# Tuning a minibinder against a DUF4280 domain-containing protein

The binder covered a patch made of one short strand and several neighbouring loops on its target, a DUF4280 domain-containing protein from Actinomycetes. This surface offered backbone groups for hydrogen bonding, along with both nonpolar and charged side chains.

Target sequence: MPGYLLTTATVATCPHGGSASFTASQDRVLADGAPVLVVSDSTTIAGCPFMVGNVASPCTTVRWQAPAVRVTAGDPVLLDTSVGLCLSAASAPQGTLQISTNQSKVEGT

Starting minibinder, 86 residues: SPPNRIPFTLEVRGVTQPLTLQANFSRREERRFRRFMRRLEREGWASMSEDELRRRFDELRALLSSASAREAVEDLFNIMVGLRNQ

The binder's second strand ran alongside the target, with T20 and Q22 making backbone hydrogen bonds to target L30 and R28. From its third helix, E71 and D75 formed salt bridges with target R28, while I79 rested against target V29 and V71. Throughout, residues belong to the binder unless marked as the target's. All structures and binding effects described here were computed rather than measured.

## A72->Q/D75->T/I79->Y

The first candidate altered the third helix, where A72 touched target R28, D75 met target R28 and A73, and I79 lay against target V29 and V71. The resulting complex was predicted to be far looser than the starting one. No reliable binding position emerged. Losing a salt bridge or crowding the interface with larger side chains could each have been responsible.

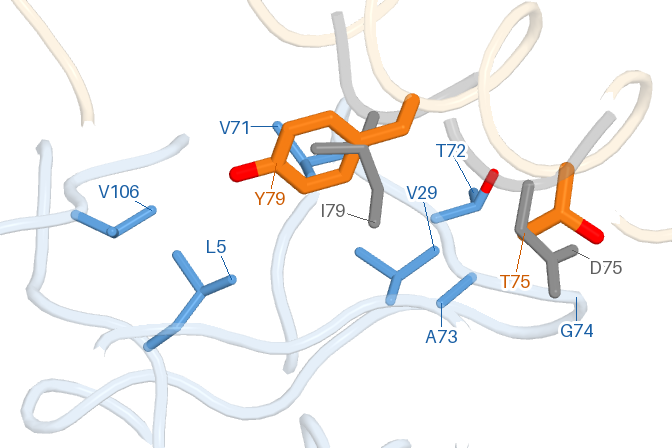
I79->Y and D75->T are shown with old side chains in gray, new ones in orange, and target residues, including V29, V71 and A73, in blue. Here and below, any dashes link polar atoms that lie close in one sampled model; the discussion ignores those that don't recur across predictions.

## Q22->R/A67->P/S68->D

Q22 hydrogen-bonded to the backbone of target D27 and R28, S68 grazed target R28, and A67 had no consistent partner. In predicted binding, these substitutions were a step backward from the starting design. The binder could not be placed with confidence. Arginine may have been repelled by target R28, or proline may have disturbed the helix.

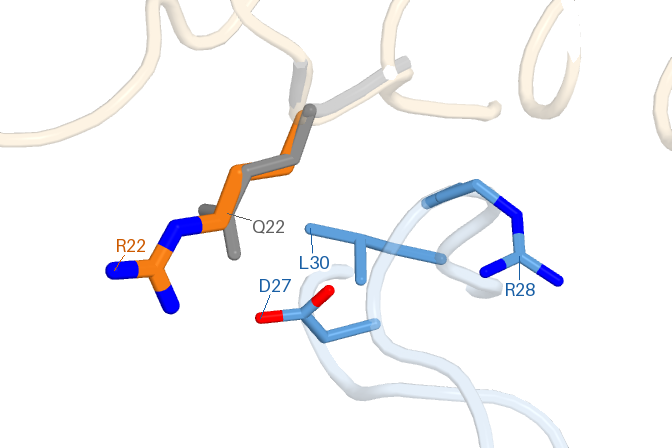
Q22->R is overlaid on the earlier design's pose beside target D27, R28 and L30.

## L53->R

L53, in the second helix, made no lasting contact with the target. Introduced into the starting design, L53->R produced a predicted gain in binding and was carried forward. The arginine also lacked a steady partner, although D75 now touched target V29. Any benefit was probably indirect, and the contacts did not establish its cause.

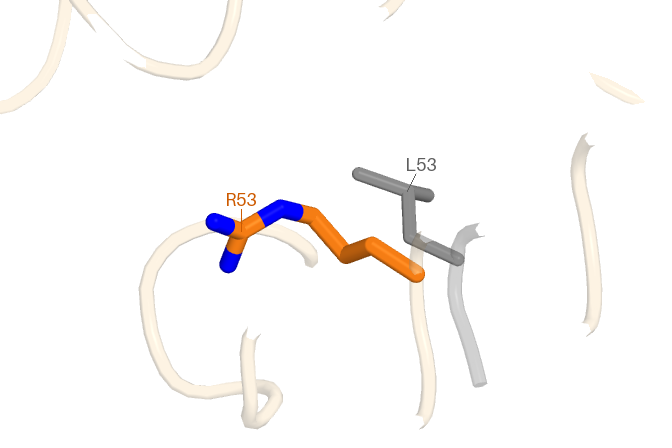
L53->R is shown with no target residue near enough to draw.

## L19->R/A72->T

L19, in the second strand, leaned on target V106, and A72 on target R28. With both replaced, the modelled complex was far looser than with the best design so far, and its geometry was uncertain. A charge beside a valine was a plausible liability, as was a branched threonine in the helix, but their effects were not separated.

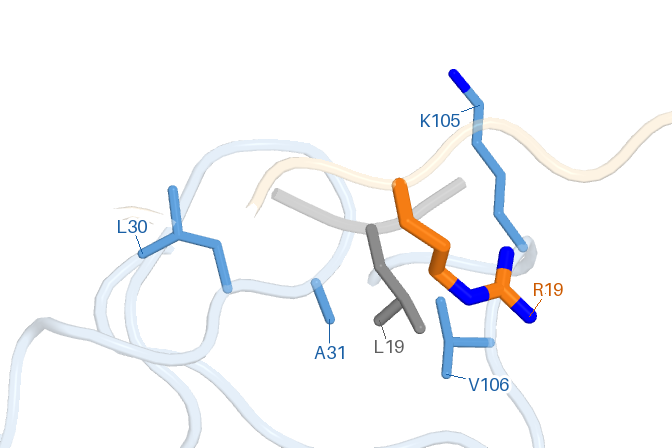
L19->R appears with target L30, A31, K105 and V106.

## E50->Q

E50, in the second helix, had no steady target contact at this stage. In computed binding, E50->Q was neither a gain nor a loss, and it was not kept. The glutamine brushed target R70, while elsewhere R84 gained a backbone hydrogen bond with target E107 and P18 left target V106. The negative charge seemed dispensable.

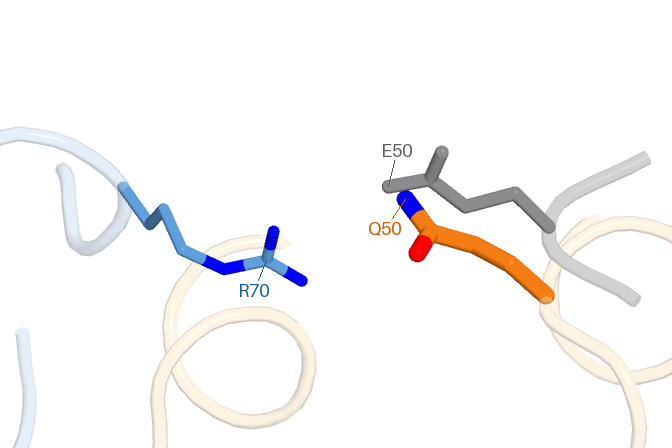
E50->Q is shown beside target R70.

## L83->Q

L83, in the loop after the third helix, lightly touched target V71, V106, E107 and G108. Placed in the best design so far, L83->Q produced a predicted loss in binding. The glutamine hydrogen-bonded to the backbone of target E107, and Q17 and Q22 gained hydrogen bonds too. These apparently did not repay the loss of leucine, perhaps because an amide must give up bonds to water when it enters an interface.

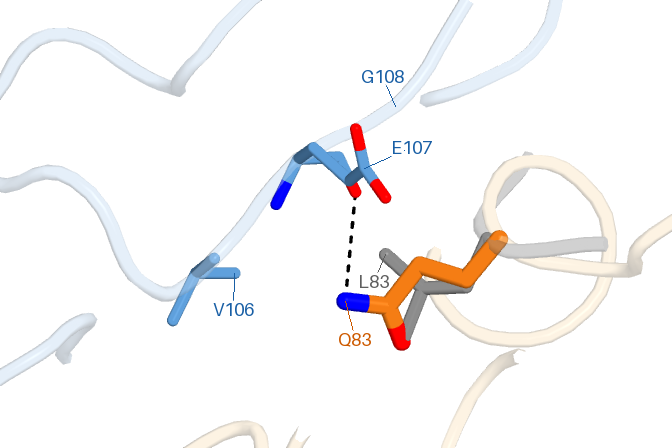
L83->Q appears with target V106, E107 and G108.

## R5->L/T20->I/S68->E

R5, in the first strand, now only grazed target L30 and G33. T20 paired with and lay against target L30, and S68 skimmed target R28. This candidate's complex was expected to be looser than that of the best design so far.

I20 preserved the threonine's contacts, while L5 and E68 remained marginal. Elsewhere, E71 lost its salt bridge with target R28 and D75 left target V29. No single substitution could be blamed.

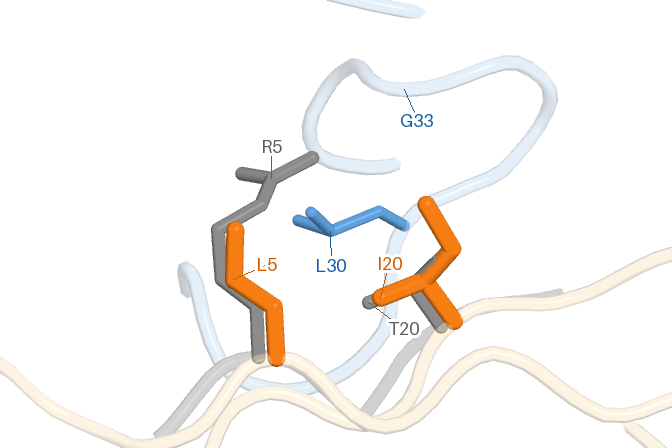
T20->I and R5->L are shown with target L30 and G33.

## L76->F

L76, in the third helix, just reached target V29. For predicted binding, L76->F was a step backward. The larger ring made no closer contact with that valine, and Q17 and D75 lost contacts while E50 and R84 gained others. The added bulk may have displaced its neighbours without improving the fit.

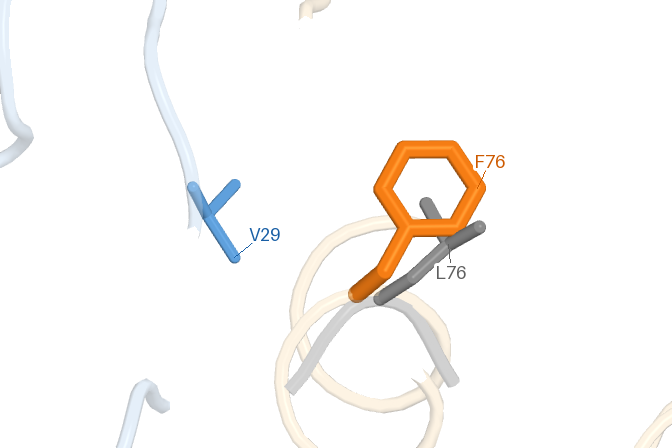
L76->F is shown next to target V29.

## Q17->K

Q17, in the second strand, hydrogen-bonded to the backbone of target E107. Introducing Q17->K produced no net change in computed binding, so the best design so far stood. The lysine rested on target V106 in place of making that bond, and E71 lost its salt bridge with target R28. Neither lost interaction therefore seemed essential.

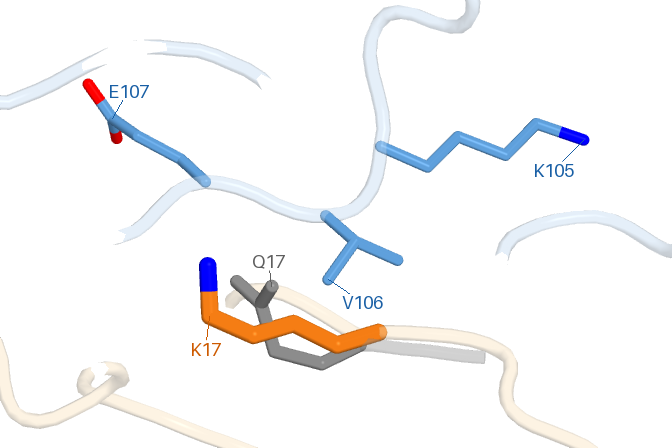
Q17->K appears with target K105, V106 and E107.

## R13->G/V15->R/Q17->S

R13, in a loop, and V15, in the second strand, had no regular target partners, whereas Q17 bonded to the backbone of target E107. The complex bearing all three substitutions was predicted to be far tighter, and they were carried forward with L53->R.

R15 formed a salt bridge with target E107, while S17 only brushed target K105 and V106. P18, Q22 and L76 gained packing against target D32, L30 and V29, respectively. The new charge pair was an attractive explanation, although a more flexible loop or a smaller residue at position 17 could have contributed.

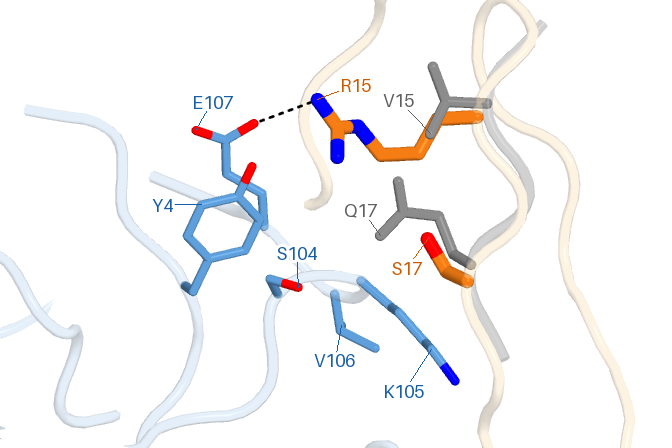
Q17->S and V15->R are shown with target Y4, K105, V106 and E107.

## L83->N

L83 still made glancing contact with target V71, V106, E107 and G108. In modelled binding, L83->N was a large step backward from the best design so far. Like glutamine, asparagine bonded to the backbone of target E107, but P18, Q22 and L76 each lost a packing contact. Both amides had now fared poorly, suggesting that nonpolar character mattered more here than an added hydrogen bond.

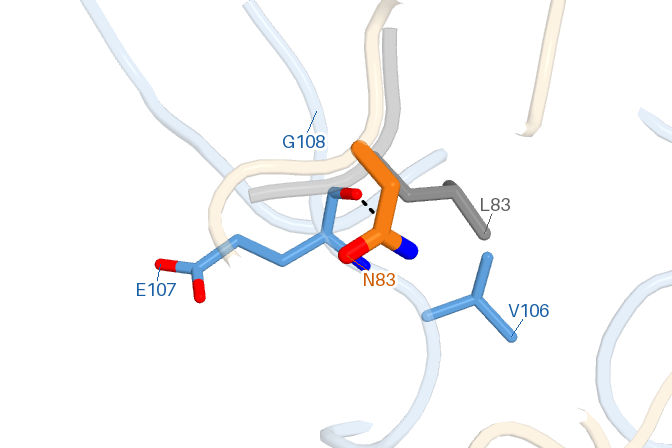
L83->N is shown beside target V106, E107 and G108.

## R15->H/P18->N/R84->Y

R15 formed a salt bridge with target E107, P18 nestled against target D32, K105 and V106, and loop residue R84 touched target P2 and E107. Together, their replacements produced a large predicted loss in binding.

H15 lacked the salt bridge and merely grazed target Y4. N18 kept only its backbone bond with target D32. Y84 still touched target P2 and bonded to the backbone of target E107, but no longer packed against it. Since these backbone bonds survived, lost side-chain interactions were the likelier cause.

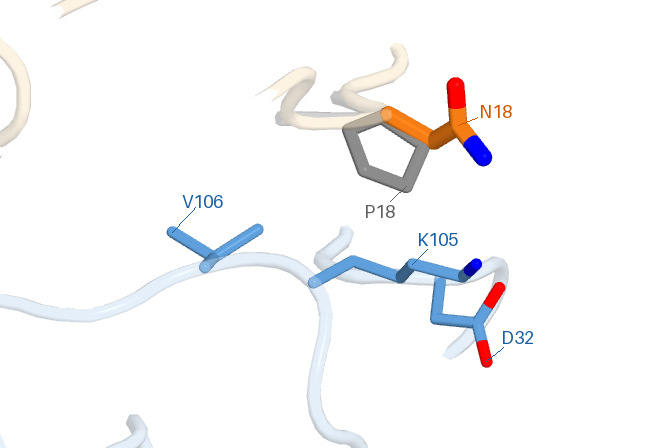
P18->N appears with target D32, K105 and V106.

## L19->Y

L19 sat against target A31 and V106. With L19->Y, the computed complex was far looser than with the best design so far. Tyrosine still reached target V106, but the binder shifted, P18 lost packing with target D32 and V106, and D75 left target A73. The space that accommodated leucine was probably too tight for a ring tipped with a hydroxyl.

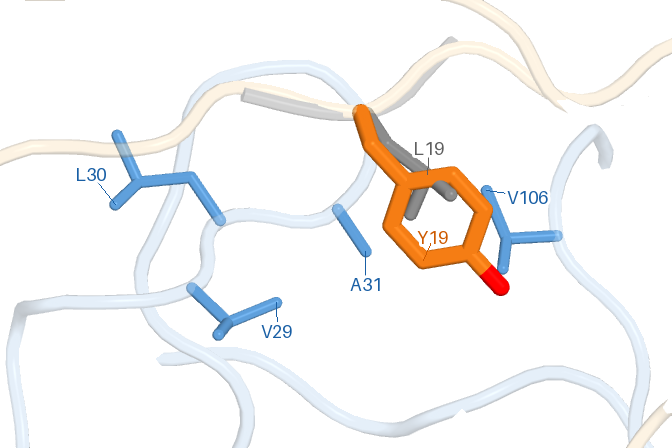
L19->Y is shown with target V29, L30, A31 and V106.

## L21->G/D75->W

L21, in the second strand, lightly touched target R28 and V29, while D75 paired with the charge of target R28 and contacted target A73. For predicted binding, this candidate was a major setback. It yielded no dependable arrangement of the two proteins. Glycine may have loosened the strand, and tryptophan replaced a complementary charge with bulk that may not have fitted.

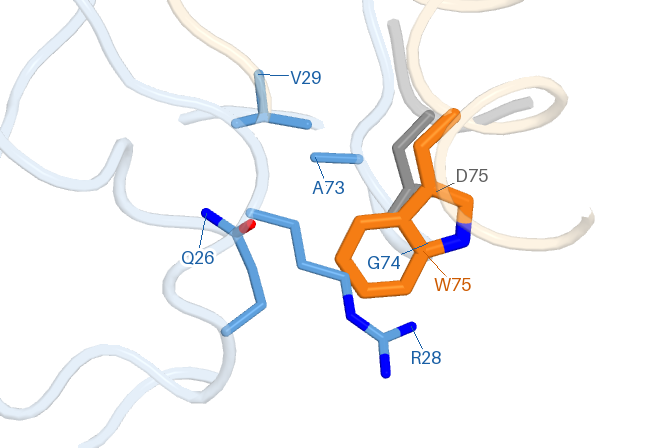
D75->W appears with target Q26, R28, V29, A73 and G74.

## E41->R/N85->D

Neither E41, in the first helix, nor N85, near the chain's end, held a steady target contact in the best design so far. Introduced there, E41->R/N85->D produced a large predicted gain in binding, and both were kept. Neither new residue engaged the target consistently, so the contacts left the result unexplained. Longer-range electrostatics or an effect on the binder's own fold remained possibilities.

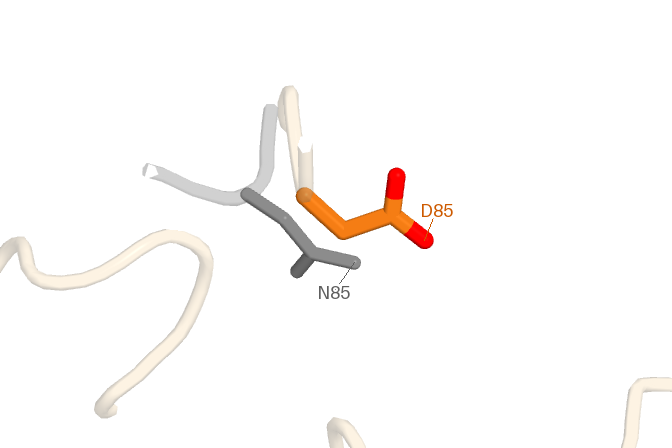
N85->D is shown with no target residue close enough to include.

## I79->A/V81->L

In the third helix, I79 covered target V29 and V71, and the backbone of V81 hydrogen-bonded to target R70. The complex carrying these substitutions was predicted to be far looser. A79 made a backbone bond with target T72 but lost both valine contacts, and L81 only grazed target R70. E71 and L76 lost contacts as well. Removing the isoleucine's bulk plausibly unseated the helix, though V81->L could have shared responsibility.

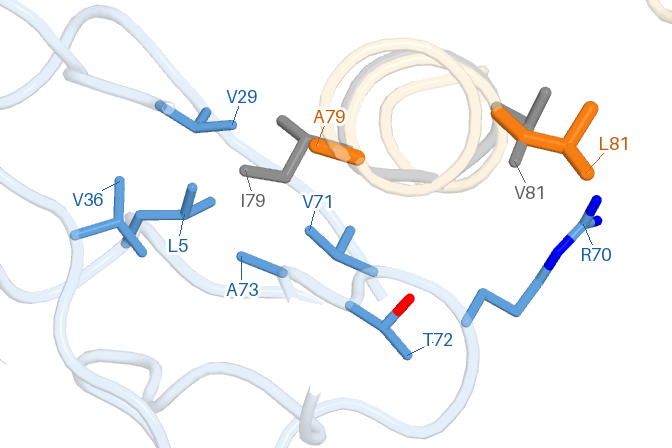
I79->A and V81->L are shown with target V29, R70, V71 and T72.

## R13->G/V15->R/Q17->S/E41->R/L53->R/N85->D

The best design overall combined these six substitutions. It was predicted to bind far better than the start, with a confidently modelled interface.

Final sequence: SPPNRIPFTLEVGGRTSPLTLQANFSRREERRFRRFMRRLRREGWASMSEDERRRRFDELRALLSSASAREAVEDLFNIMVGLRDQ

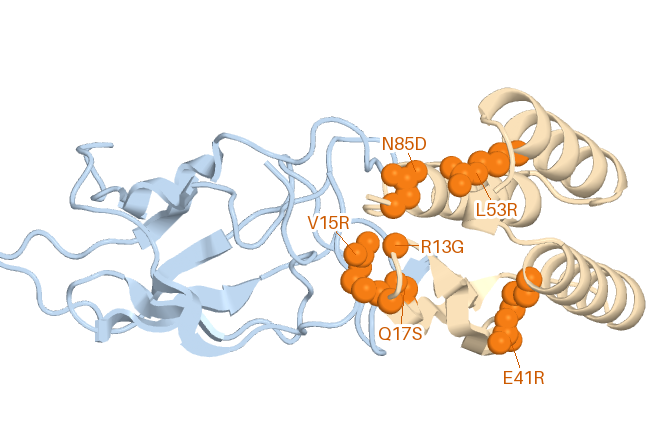
The whole final complex is shown with the target in pale blue, the binder in pale orange and the substituted side chains as orange spheres.

## What this target wants from a binder

The predictions favored a strand whose backbone paired with target D32, L30 and R28 through positions 18, 20 and 22. Proline at 18 and leucine at 19 supplied nonpolar packing around target V106, and arginine at 15, which arrived with two other substitutions, complemented target E107.

On the third helix, they favored retaining aspartate at 75 and a small residue at 72 beside target R28, plus isoleucine at 79 against target V29 and V71, although these were only changed in combination. Leucine was preferred at 76 and 83, and G82 and R84 secured the chain's end to target T109 and E107. Away from direct contact, R53 and the R41/D85 pair helped for unresolved reasons.

The predictions disfavored aromatic replacements at 19 and 76, polar amides at 83, and combinations that removed the acid at 75 or the isoleucine at 79. An extra hydrogen bond repeatedly failed to make up for the loss of a well-fitting nonpolar side chain.